A lone tyrosine stands out on the helical face of this site, surrounded by small polar side chains and greasy ones such as methionine, leucine and isoleucine. It belongs to our target, an archaeal phosphomevalonate dehydratase.

Target sequence: MAGRIIHPGNCKGPILYTEVPLLIYGGIDVSTGIILEEGHPLQGECIQDKILVFPRAKGSTVGSYTLLQVKANHQAPMAIINEHCEPIIATGVIMARIPCIDEIDIKRLKHANQLEIKEGNIMYC

The binder is a helical miniprotein of 70 residues.

Starting sequence: DWRAAARRVEEAASRPLDDLLGIFREMFRVRFEEMRRLRAAGDERGAREVEAEFKRILLRFYDRIMAARQ

Structure prediction before any mutation:
Amino acid sequence: MAGRIIHPGNCKGPILYTEVPLLIYGGIDVSTGIILEEGHPLQGECIQDKILVFPRAKGSTVGSYTLLQVKANHQAPMAIINEHCEPIIATGVIMARIPCIDEIDIKRLKHANQLEIKEGNIMYC
Amino acid sequence: DWRAAARRVEEAASRPLDDLLGIFREMFRVRFEEMRRLRAAGDERGAREVEAEFKRILLRFYDRIMAARQ
């Protein structure tokens, strides 16, 4: 399947999936990659080296810089797949050079364990 | 000065992507550090004003940022 390429990149790896919007600033520990957001379905999971799938981000304009911080700390996800990537987050993934595709019906990925992203195409593996 | 940063972003819109990203990254760093400094000094209102101005700048130039990626 394919969507809008926010930032290009090829990768293959394990999925981390949620249908709940993700708080970026204040919701992710930038030094560990662990999701801290209280009550979130992924609370306690580490985003490092995952293909991170969620519908959209929520929260503050500084979420874009949080993505730069996780990248600098080697805790960044391998790629991000969204239903909608908001301008603030899009800018952050571009600056951090994190592969990102949006306009994806993420429910089609709900049961995947691993994905490959190649030339803008998302493939089960 | 945020107006100077906004002018630099405007002037960079026709440059190669790496140059544009470098300018935006520096602008983001400066605004983030100012926001953190104000909050550390107890000036929550000032920190929120910096954040709001940063959001306005980013949204104003979003289409240009996305076009530069292409």
């Amino acid at each position: 399947m394919a969507g809008r390429i926010i930032h290009p990149g090829n990768c293959k790896g394990p999925i981390l999936y949620t249908e709940v919007p993700l708080l970026i600033y204040g919701g992710i520990d930038v030094s560990t990659g662990i999701i801290l957001e209280e009550g979130h379905p992924l609370q306690g999971e580490c985003i490092q080296d995952k293909i991170l799938v969620f519908p959209r981000a929520k929260g503050s304009t500084v979420g874009s810089y949080t993505l730069l911080q996780v990248k600098a700390n080697h805790q960044a996800p391998m790629a991000i797949i969204n239903e909608h990537c908001e301008p603030i987050i899009a800018t952050g993934v571009i600056m951090a050079r994190i592969p990102c595709i949006d306009e994806i019906d993420i429910k089609r990925l709900k049961h995947a364990n691993q994905l490959e992203i190649k030339e803008g195409n998302i493939m089960y593996c | 000065d945020w107006r100077a940063a906004a002018r630099r972003v405007e002037e960079a819109a026709s440059r190669p992507l790496d140059d544009l990203l470098g300018i935006f990254r520096e602008m983001f760093r400066v605004r983030f550090e100012e926001m953190r400094r104000l909050r550390a000094a107890g000036d929550e209102r000032g920190a929120r004003e910096v954040e709001a101005e940063f959001k306005r700048i980013l949204l104003r130039f979003y289409d240009r940022i996305m076009a530069a990626r292409q």

Every structure here is a prediction, and every verdict on binding is computed from those structures, not measured. Each round makes a few substitutions in the parent, the best design so far. Substitutions always refer to the binder.

## Round 1: Along both contact helices

We begin with L21W, F24H, F32L and Y62L. In the parent, Leu21 grazes target Ile94 and Met95, and Phe24 grazes that same methionine. Phe32 rests against target Val62 and Tyr65, and the binder's Tyr62 covers target Pro87.

The variant ranks worse and has no reliable pose. Losing aromatic cover over nonpolar patches may contribute, but the four changes cannot be separated.

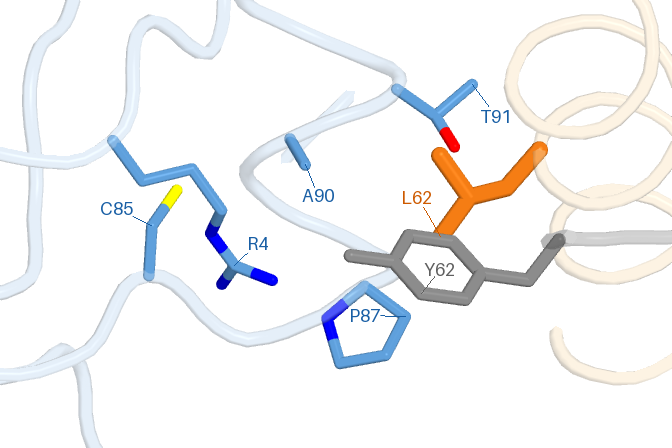
Y62L near target Pro87, Ala90 and Thr91, with the old side chain gray, the new one orange and target residues blue. In every panel, a dashed line is a polar contact in that particular model; the text follows the consensus of the predictions, so the two can differ.

## Round 2: Phe32 and Glu51

F32Y, R39Y, E51L and Y62S come next. Phe32 lies on target Val62 and Tyr65, Arg39 has no regular partner, Glu51 hydrogen-bonds to target Ser60 and Thr61, and Tyr62 sits over target Pro87.

This combination is predicted to weaken binding, and its placement is uncertain. Leucine cannot make glutamate's side-chain hydrogen bonds and serine covers little of a proline, so either could be responsible.

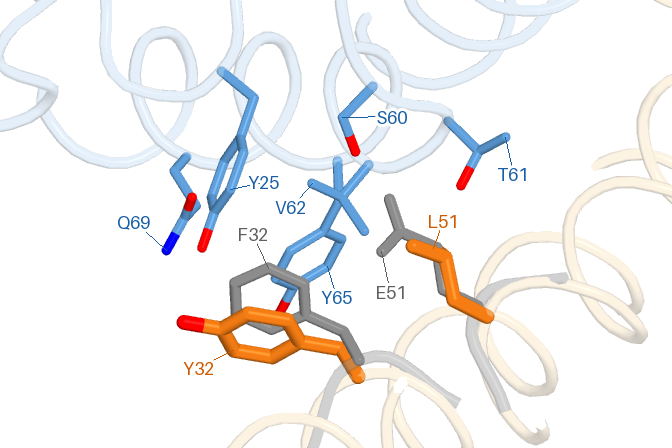
F32Y and E51L overlaid on the parent's pose, near target Ser60, Thr61, Val62 and Tyr65.

## Round 3: Charged side chains

This round combines F24Y, E33I, E51Q and R69F. Phe24 brushes target Met95, Glu33 is unengaged, and Glu51 bonds to target Ser60 and Thr61. Arg69 hydrogen-bonds to the backbone of target Ile6 while leaning on Ile94.

The modelled interaction gets weaker, with no trustworthy arrangement to inspect. One possible cost is that phenylalanine offers the target backbone no side-chain hydrogen-bond donor.

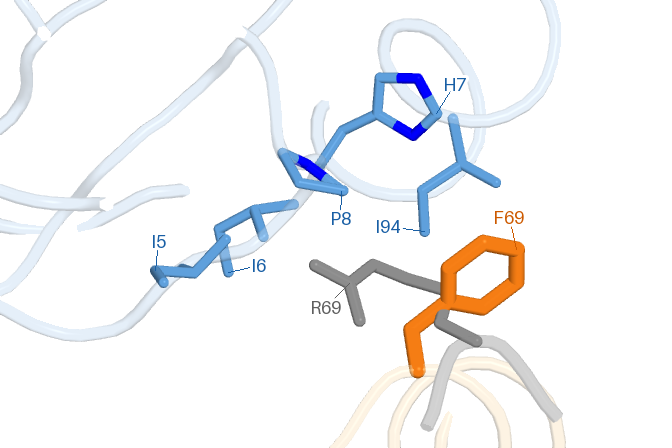
R69F beside target Ile6, His7 and Ile94.

## Round 4: Two positions on helix 3

L59R replaces a leucine lying against target Pro87. R69A shortens the arginine that reaches target Ile6 and Ile94.

The pair ranks worse, and the binder cannot be placed with confidence. A charge beside the nonpolar proline could hurt, as could losing the backbone hydrogen bond.

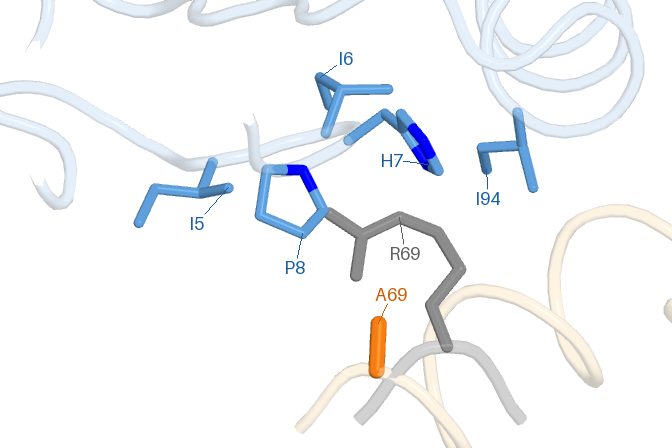
R69A near target Ile6, Pro8 and Ile94.

## Round 5: Polar contacts and Leu58

The substitutions are D18L, R25Q, E51D and L58K. Asp18 forms a salt bridge with target Arg97, and Arg25 touches target Leu68 and bonds to the Met95 backbone. Glu51 engages target Ser60 and Thr61, while Leu58 nestles among target Pro87, Ile88 and Thr91.

Predicted binding weakens and no clear pose emerges. Burying a lysine in that largely nonpolar patch is a plausible penalty, though several polar contacts are disturbed too.

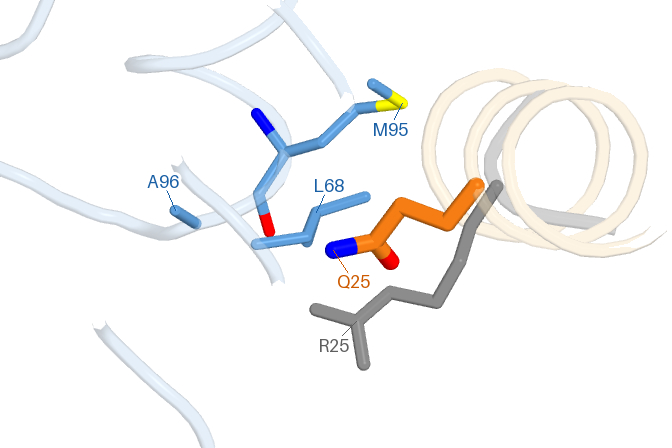
R25Q overlaid on the parent's pose, near target Leu68, Met95 and Ala96.

## Round 6: Hydrophobic swaps

Here we have L21M, E51M, L58F and Y62F. Leu21 skims target Ile94 and Met95, and Glu51 bonds to target Ser60 and Thr61. Leu58 and Tyr62 share target Pro87, with the leucine also reaching Ile88 and Thr91.

The result ranks below the parent, and its geometry is unresolved. All the new side chains are hydrophobic, which suggests that greasiness alone is not enough.

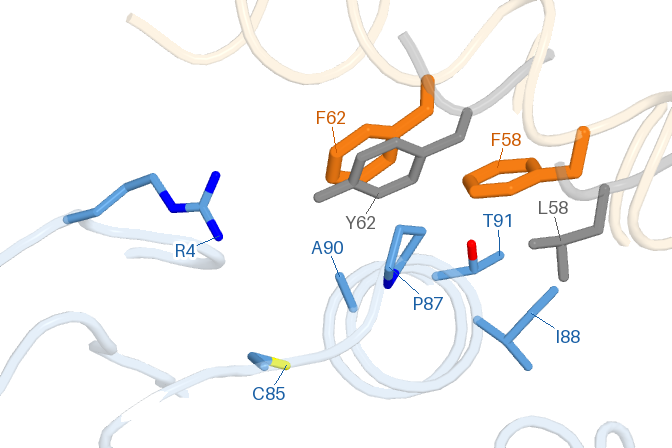
L58F and Y62F around target Pro87, Ile88 and Thr91.

## Round 7: Around target Ile94

D18H and E51D alter the partners of target Arg97 and of target Ser60 and Thr61, respectively. I65L and R69M change two residues that meet target Ile94, the arginine also bonding to the Ile6 backbone.

The modelled interaction weakens, leaving no dependable pose. Modest as these swaps look, they may disrupt polar contacts and packing together.

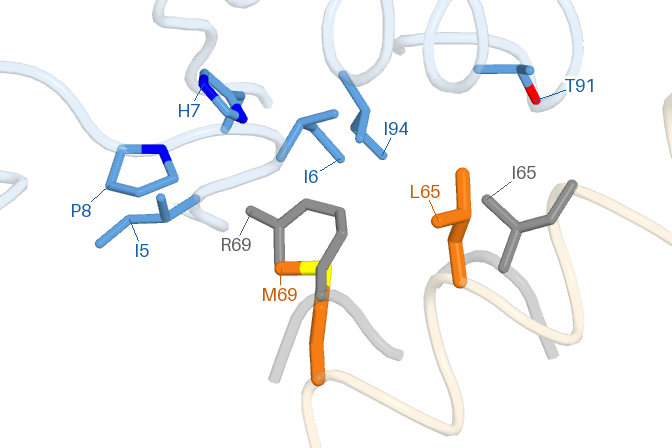
R69M and I65L near target Ile6, Thr91 and Ile94.

## Round 8: Two positions on helix 2

R25I replaces the arginine that meets target Leu68 and the Met95 backbone. F32Y adds a hydroxyl to the ring against target Val62 and Tyr65.

The ranking is about the same, so the parent stays. Ile25 now lies against target Met95, Tyr32 keeps target Tyr65 but leaves Val62, and Phe24 picks up target Thr91. New packing may offset the lost contacts, and Arg25's hydrogen bond appears dispensable here.

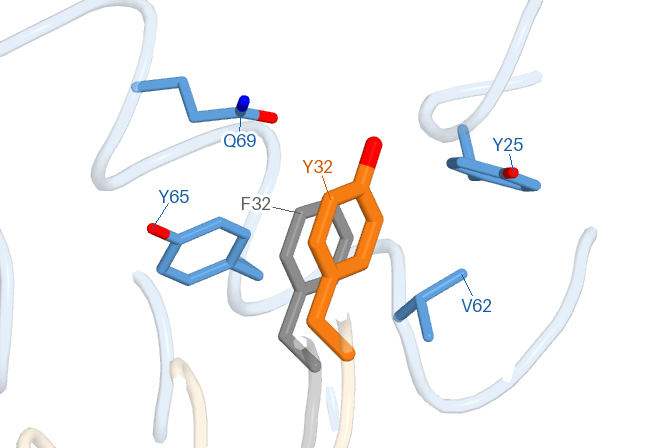
F32Y beside target Val62 and Tyr65.

## Round 9: Arg25 and Tyr62

R25K keeps a positive charge near target Leu68 and Met95, while Y62I replaces the ring over target Pro87.

These changes are predicted to weaken binding, and the pose is uncertain. Since Arg25 could be replaced in round 8, suspicion leans toward Tyr62, whose flat ring may suit proline better than a branched side chain.

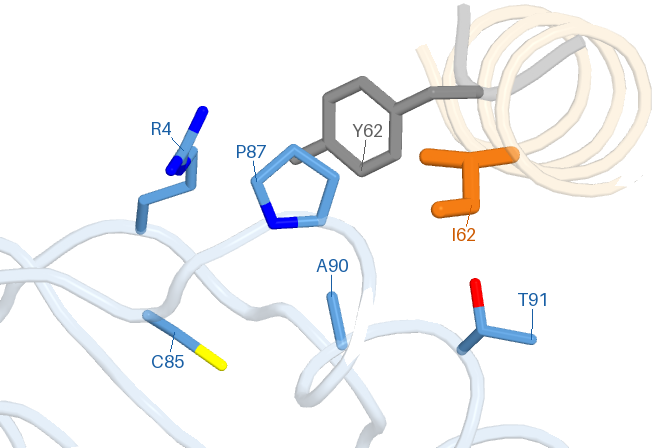
Y62I near target Pro87, Ala90 and Thr91.

## Round 10: Ala47 and Glu53

A47I and E53A both fall on helix 3, at positions with no consistent contact with the target.

The variant ranks better and becomes the parent, carrying both substitutions forward. Neither new residue engages the target, so direct contacts do not explain the gain. An effect on the binder's own helices is possible.

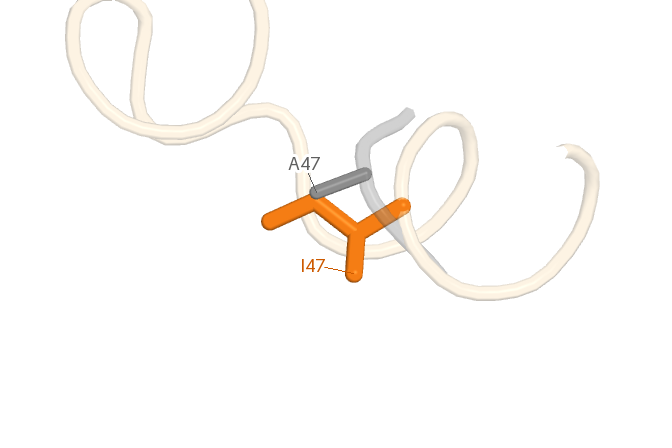
A47I with the old binder overlaid on the new pose, and no target residue near enough to show.

## Round 11: Larger rings on helix 2

This variant carries D18E, L21Y, F24W and R69A. In the current parent, Asp18 pairs with target Arg97, Leu21 touches target Leu68 and Met95, and Phe24 touches target Thr91 and Met95. Arg69 hydrogen-bonds to target His7 and the Ile6 backbone.

The modelled interaction gets far weaker, with no credible pose. Two larger rings may crowd target Met95, and alanine again removes Arg69's bonding.

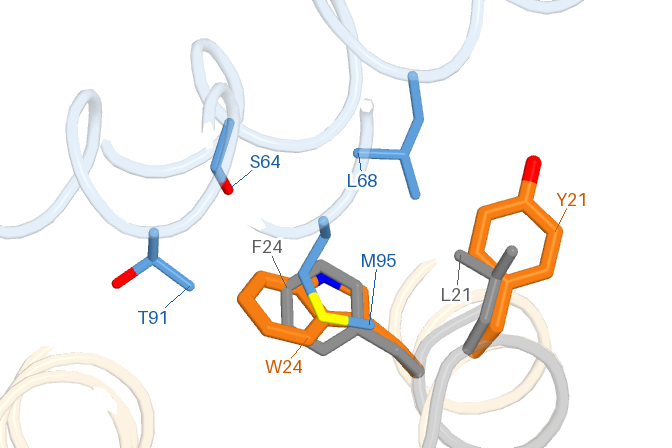
F24W and L21Y around target Leu68, Thr91 and Met95.

## Round 12: Trp2, Leu20 and Arg31

W2Y, L20P and R31K arrive together. Trp2 is away from the interface, Leu20 only brushes target Met95, and Arg31 only brushes target Val62.

The trio is predicted to strengthen binding greatly, and all three join the parent. Pro20 settles against target Met95 and Lys31 hydrogen-bonds to target Thr61. Phe24 gains target Ser64 and Tyr65, and Phe28 gains target Thr61. Meanwhile, Asp18's salt bridge disappears, and Leu17 and Ile65 leave target Ile94.

Proline is often tolerated near the start of a helix, and here it may help seat the phenylalanines of helix 2. No single substitution can take the credit, however.

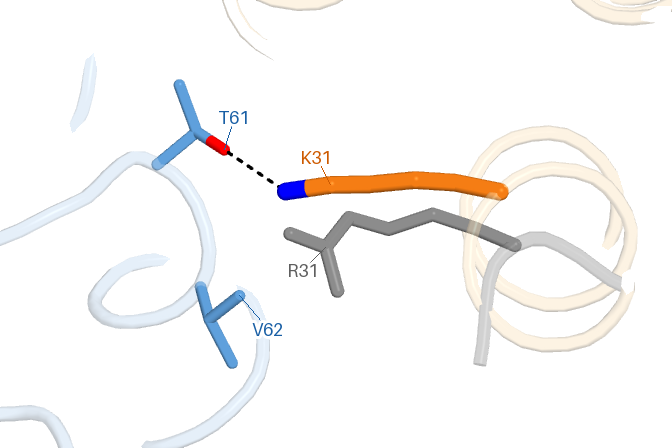
R31K beside target Thr61 and Val62.

## Round 13: Near target Thr61

The set is S14E, K31Y, V50F and K55Q. Ser14 and Val50 have no lasting target contacts, while Lys31 bonds to target Thr61 and Lys55 rests against it.

Predicted binding is essentially unchanged, and the parent is kept. Tyr31 meets target Val62, Gln55 meets target Ile88, and Ile65 regains target Ile94, while Leu58 loses target Thr61. This looks like an even trade, suggesting that neither lysine is essential.

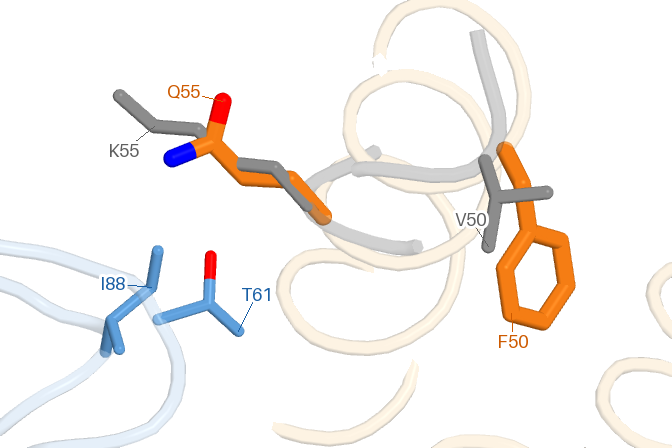
K55Q and V50F, shown with target Thr61 and Ile88.

## Round 14: Three rings and an arginine

Now come F28M, F61Y, Y62L and R69K. Phe28 lies on target Thr61 and Tyr65, and Phe61 on target Thr91 and Met95. The binder's Tyr62 spans target Pro87, Ala90 and Thr91, and Arg69 bonds to the target Ile6 backbone.

The design ranks far worse and lacks a convincing pose. Removing two rings and making another more polar probably disrupts packing on both target helices.

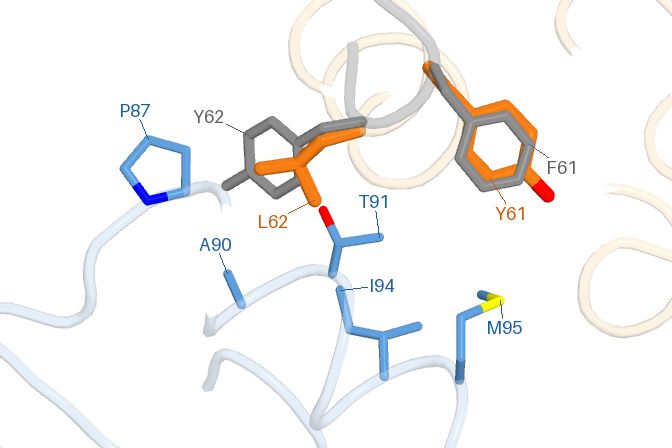
Y62L and F61Y near target Pro87, Thr91 and Met95.

## Round 15: Phe24, Glu51 and Phe61

F24M, E51Q and F61Y are tested together. Phe24 reaches target Ser64, Tyr65, Leu68, Thr91 and Met95. Glu51 now only grazes target Thr61, and Phe61 touches target Thr91 and Met95.

Predicted binding drops sharply. Met24 keeps most of its neighbors but loses target Tyr65, while Gln51 and Tyr61 make no stable contact. The likely costs are a lost ring-to-ring contact and a hydroxyl in a nonpolar spot.

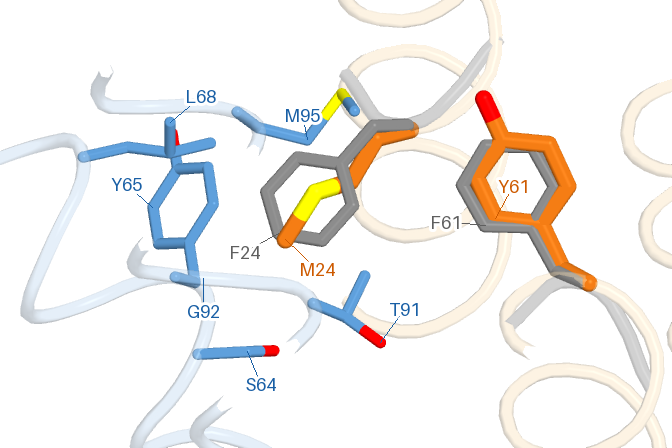
F24M and F61Y among target Tyr65, Leu68, Thr91 and Met95.

## Round 16: Across the scaffold

S14D, G22A, V50F and A67E all change residues that make no sustained contact with the target.

The modelled interaction gets stronger, and all four enter the parent. None of the new residues engages the target. Elsewhere, Ile65 shifts from target Met95 to Ile94, and Lys31 loses its hydrogen bond. These contacts do not clearly explain the gain, though alanine in place of glycine may steady helix 2.

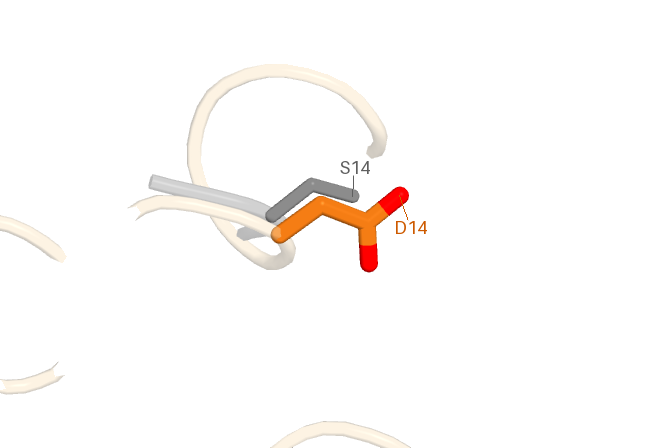
S14D, with no target residue close enough to appear.

## Round 17: Reshaping nonpolar contacts

The substitutions are F24L, L58M, L59I and I65M. Phe24 bridges both target helices, Leu58 touches target Thr61 and Ile88, Leu59 touches target Pro87 and Ile88, and Ile65 meets target Ile94.

This version ranks worse. Leu24 retains only target Thr91 and Met95, Met58 keeps only Ile88, and Ile59 just brushes Pro87. Met65 moves to target Thr91 and Met95. With the chemistry still nonpolar, poorer shape matching is the likely cause.

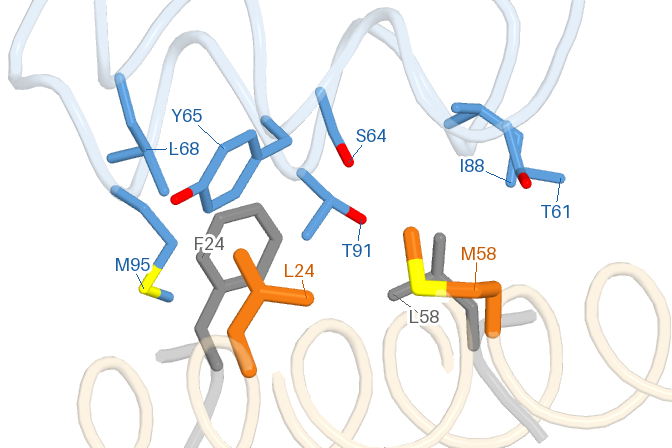
F24L and L58M near target Thr61, Tyr65, Ile88 and Met95.

## Round 18: Moving the aromatic bulk

P20F, F28M, F54V and L59I are combined. Pro20 touches target Met95, and Phe28 covers target Thr61, Val62 and Tyr65. Phe54 also meets target Thr61, and Leu59 lies on target Pro87 and Ile88.

The set is predicted to weaken binding substantially. Phe20 and Val54 disengage, Met28 holds only target Tyr65, and Ile59 is left with glancing contacts. Phe32 trades target Val62 for Gln69, Leu58 trades target Thr61 for Thr91 packing and a backbone hydrogen bond, and Phe24 loses target Ser64. Uncovering target Thr61 and Val62 probably outweighs the new contacts.

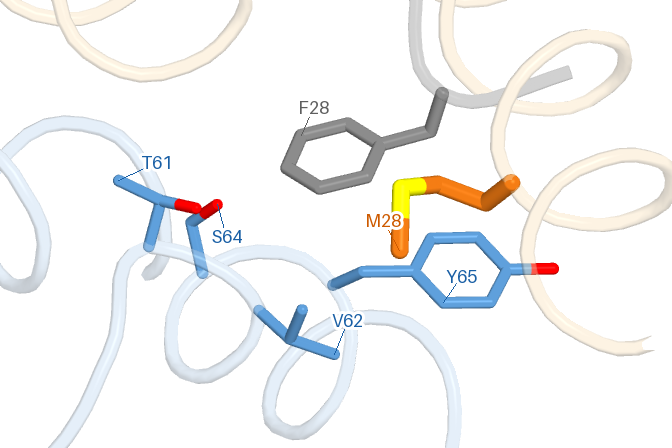
F28M beside target Thr61, Val62 and Tyr65.

## Round 19: The face of helix 2

This round makes L21K, R25T, F28L and K31M. Leu21 lies against target Leu68 and Met95, and Phe28 against target Thr61, Val62 and Tyr65. Arg25 skims target Leu68, while Lys31 skims target Thr61 and Val62.

The variant falls far down the ranking and has no reliable placement. Positions 25 and 31 have tolerated change before, so the charge at 21 and the missing ring at 28 are the likelier causes.

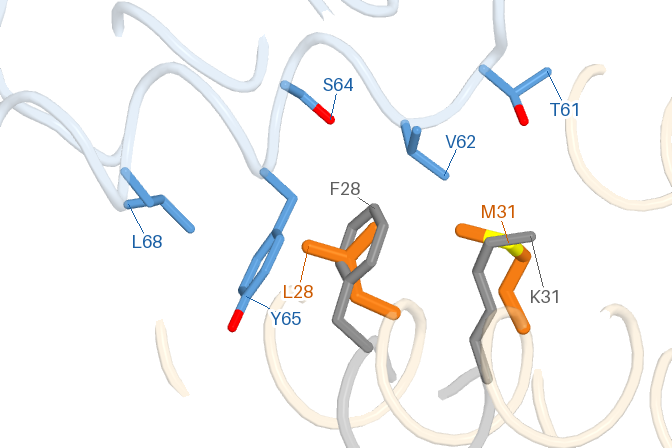
F28L and K31M near target Thr61, Val62 and Tyr65.

## What this target wants

The best design is the one from round 16, which ranks far better than the start and has a confidently predicted interface. It carries W2Y, S14D, L20P, G22A, R31K, A47I, V50F, E53A and A67E.

Final sequence: DYRAAARRVEEAADRPLDDPLAIFREMFRVKFEEMRRLRAAGDERGIREFEAAFKRILLRFYDRIMEARQ

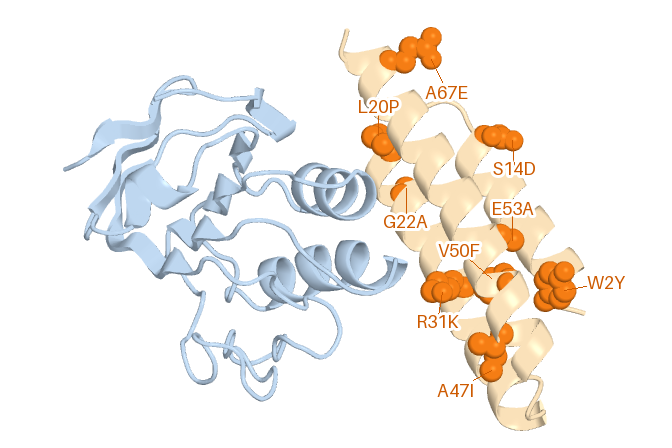
The final complex, with the target pale blue, the binder pale orange and side chains that differ from the start as orange spheres.

The predictions favor a close-fitting, largely aromatic face across two target helices, although grouped substitutions make each preference an inference. On binder helix 2, Phe24 bridges target Tyr65 and Met95, Phe28 covers target Thr61, Val62 and Tyr65, and a ring at 32 flanks the same tyrosine. Compact, nonpolar Pro20 and Leu21 close around target Met95.

On helix 3, the models favor Phe54 against target Thr61, leucines at 58 and 59 around target Ile88, Phe61 on target Thr91, and Tyr62 over target Pro87. Ile65 and Arg69 meet target Ile94, with the arginine also bonding to the Ile6 backbone. Positions 25, 31 and 55 appear more flexible, and the Asp18 salt bridge is dispensable in the models.

The predictions argue against shrinking the central rings, adding hydroxyls at 24 or 61, placing charges at 21, 58 or 59, or replacing Arg69. Every gain comes from leaving the central packing residues intact and changing the rim or the scaffold behind them.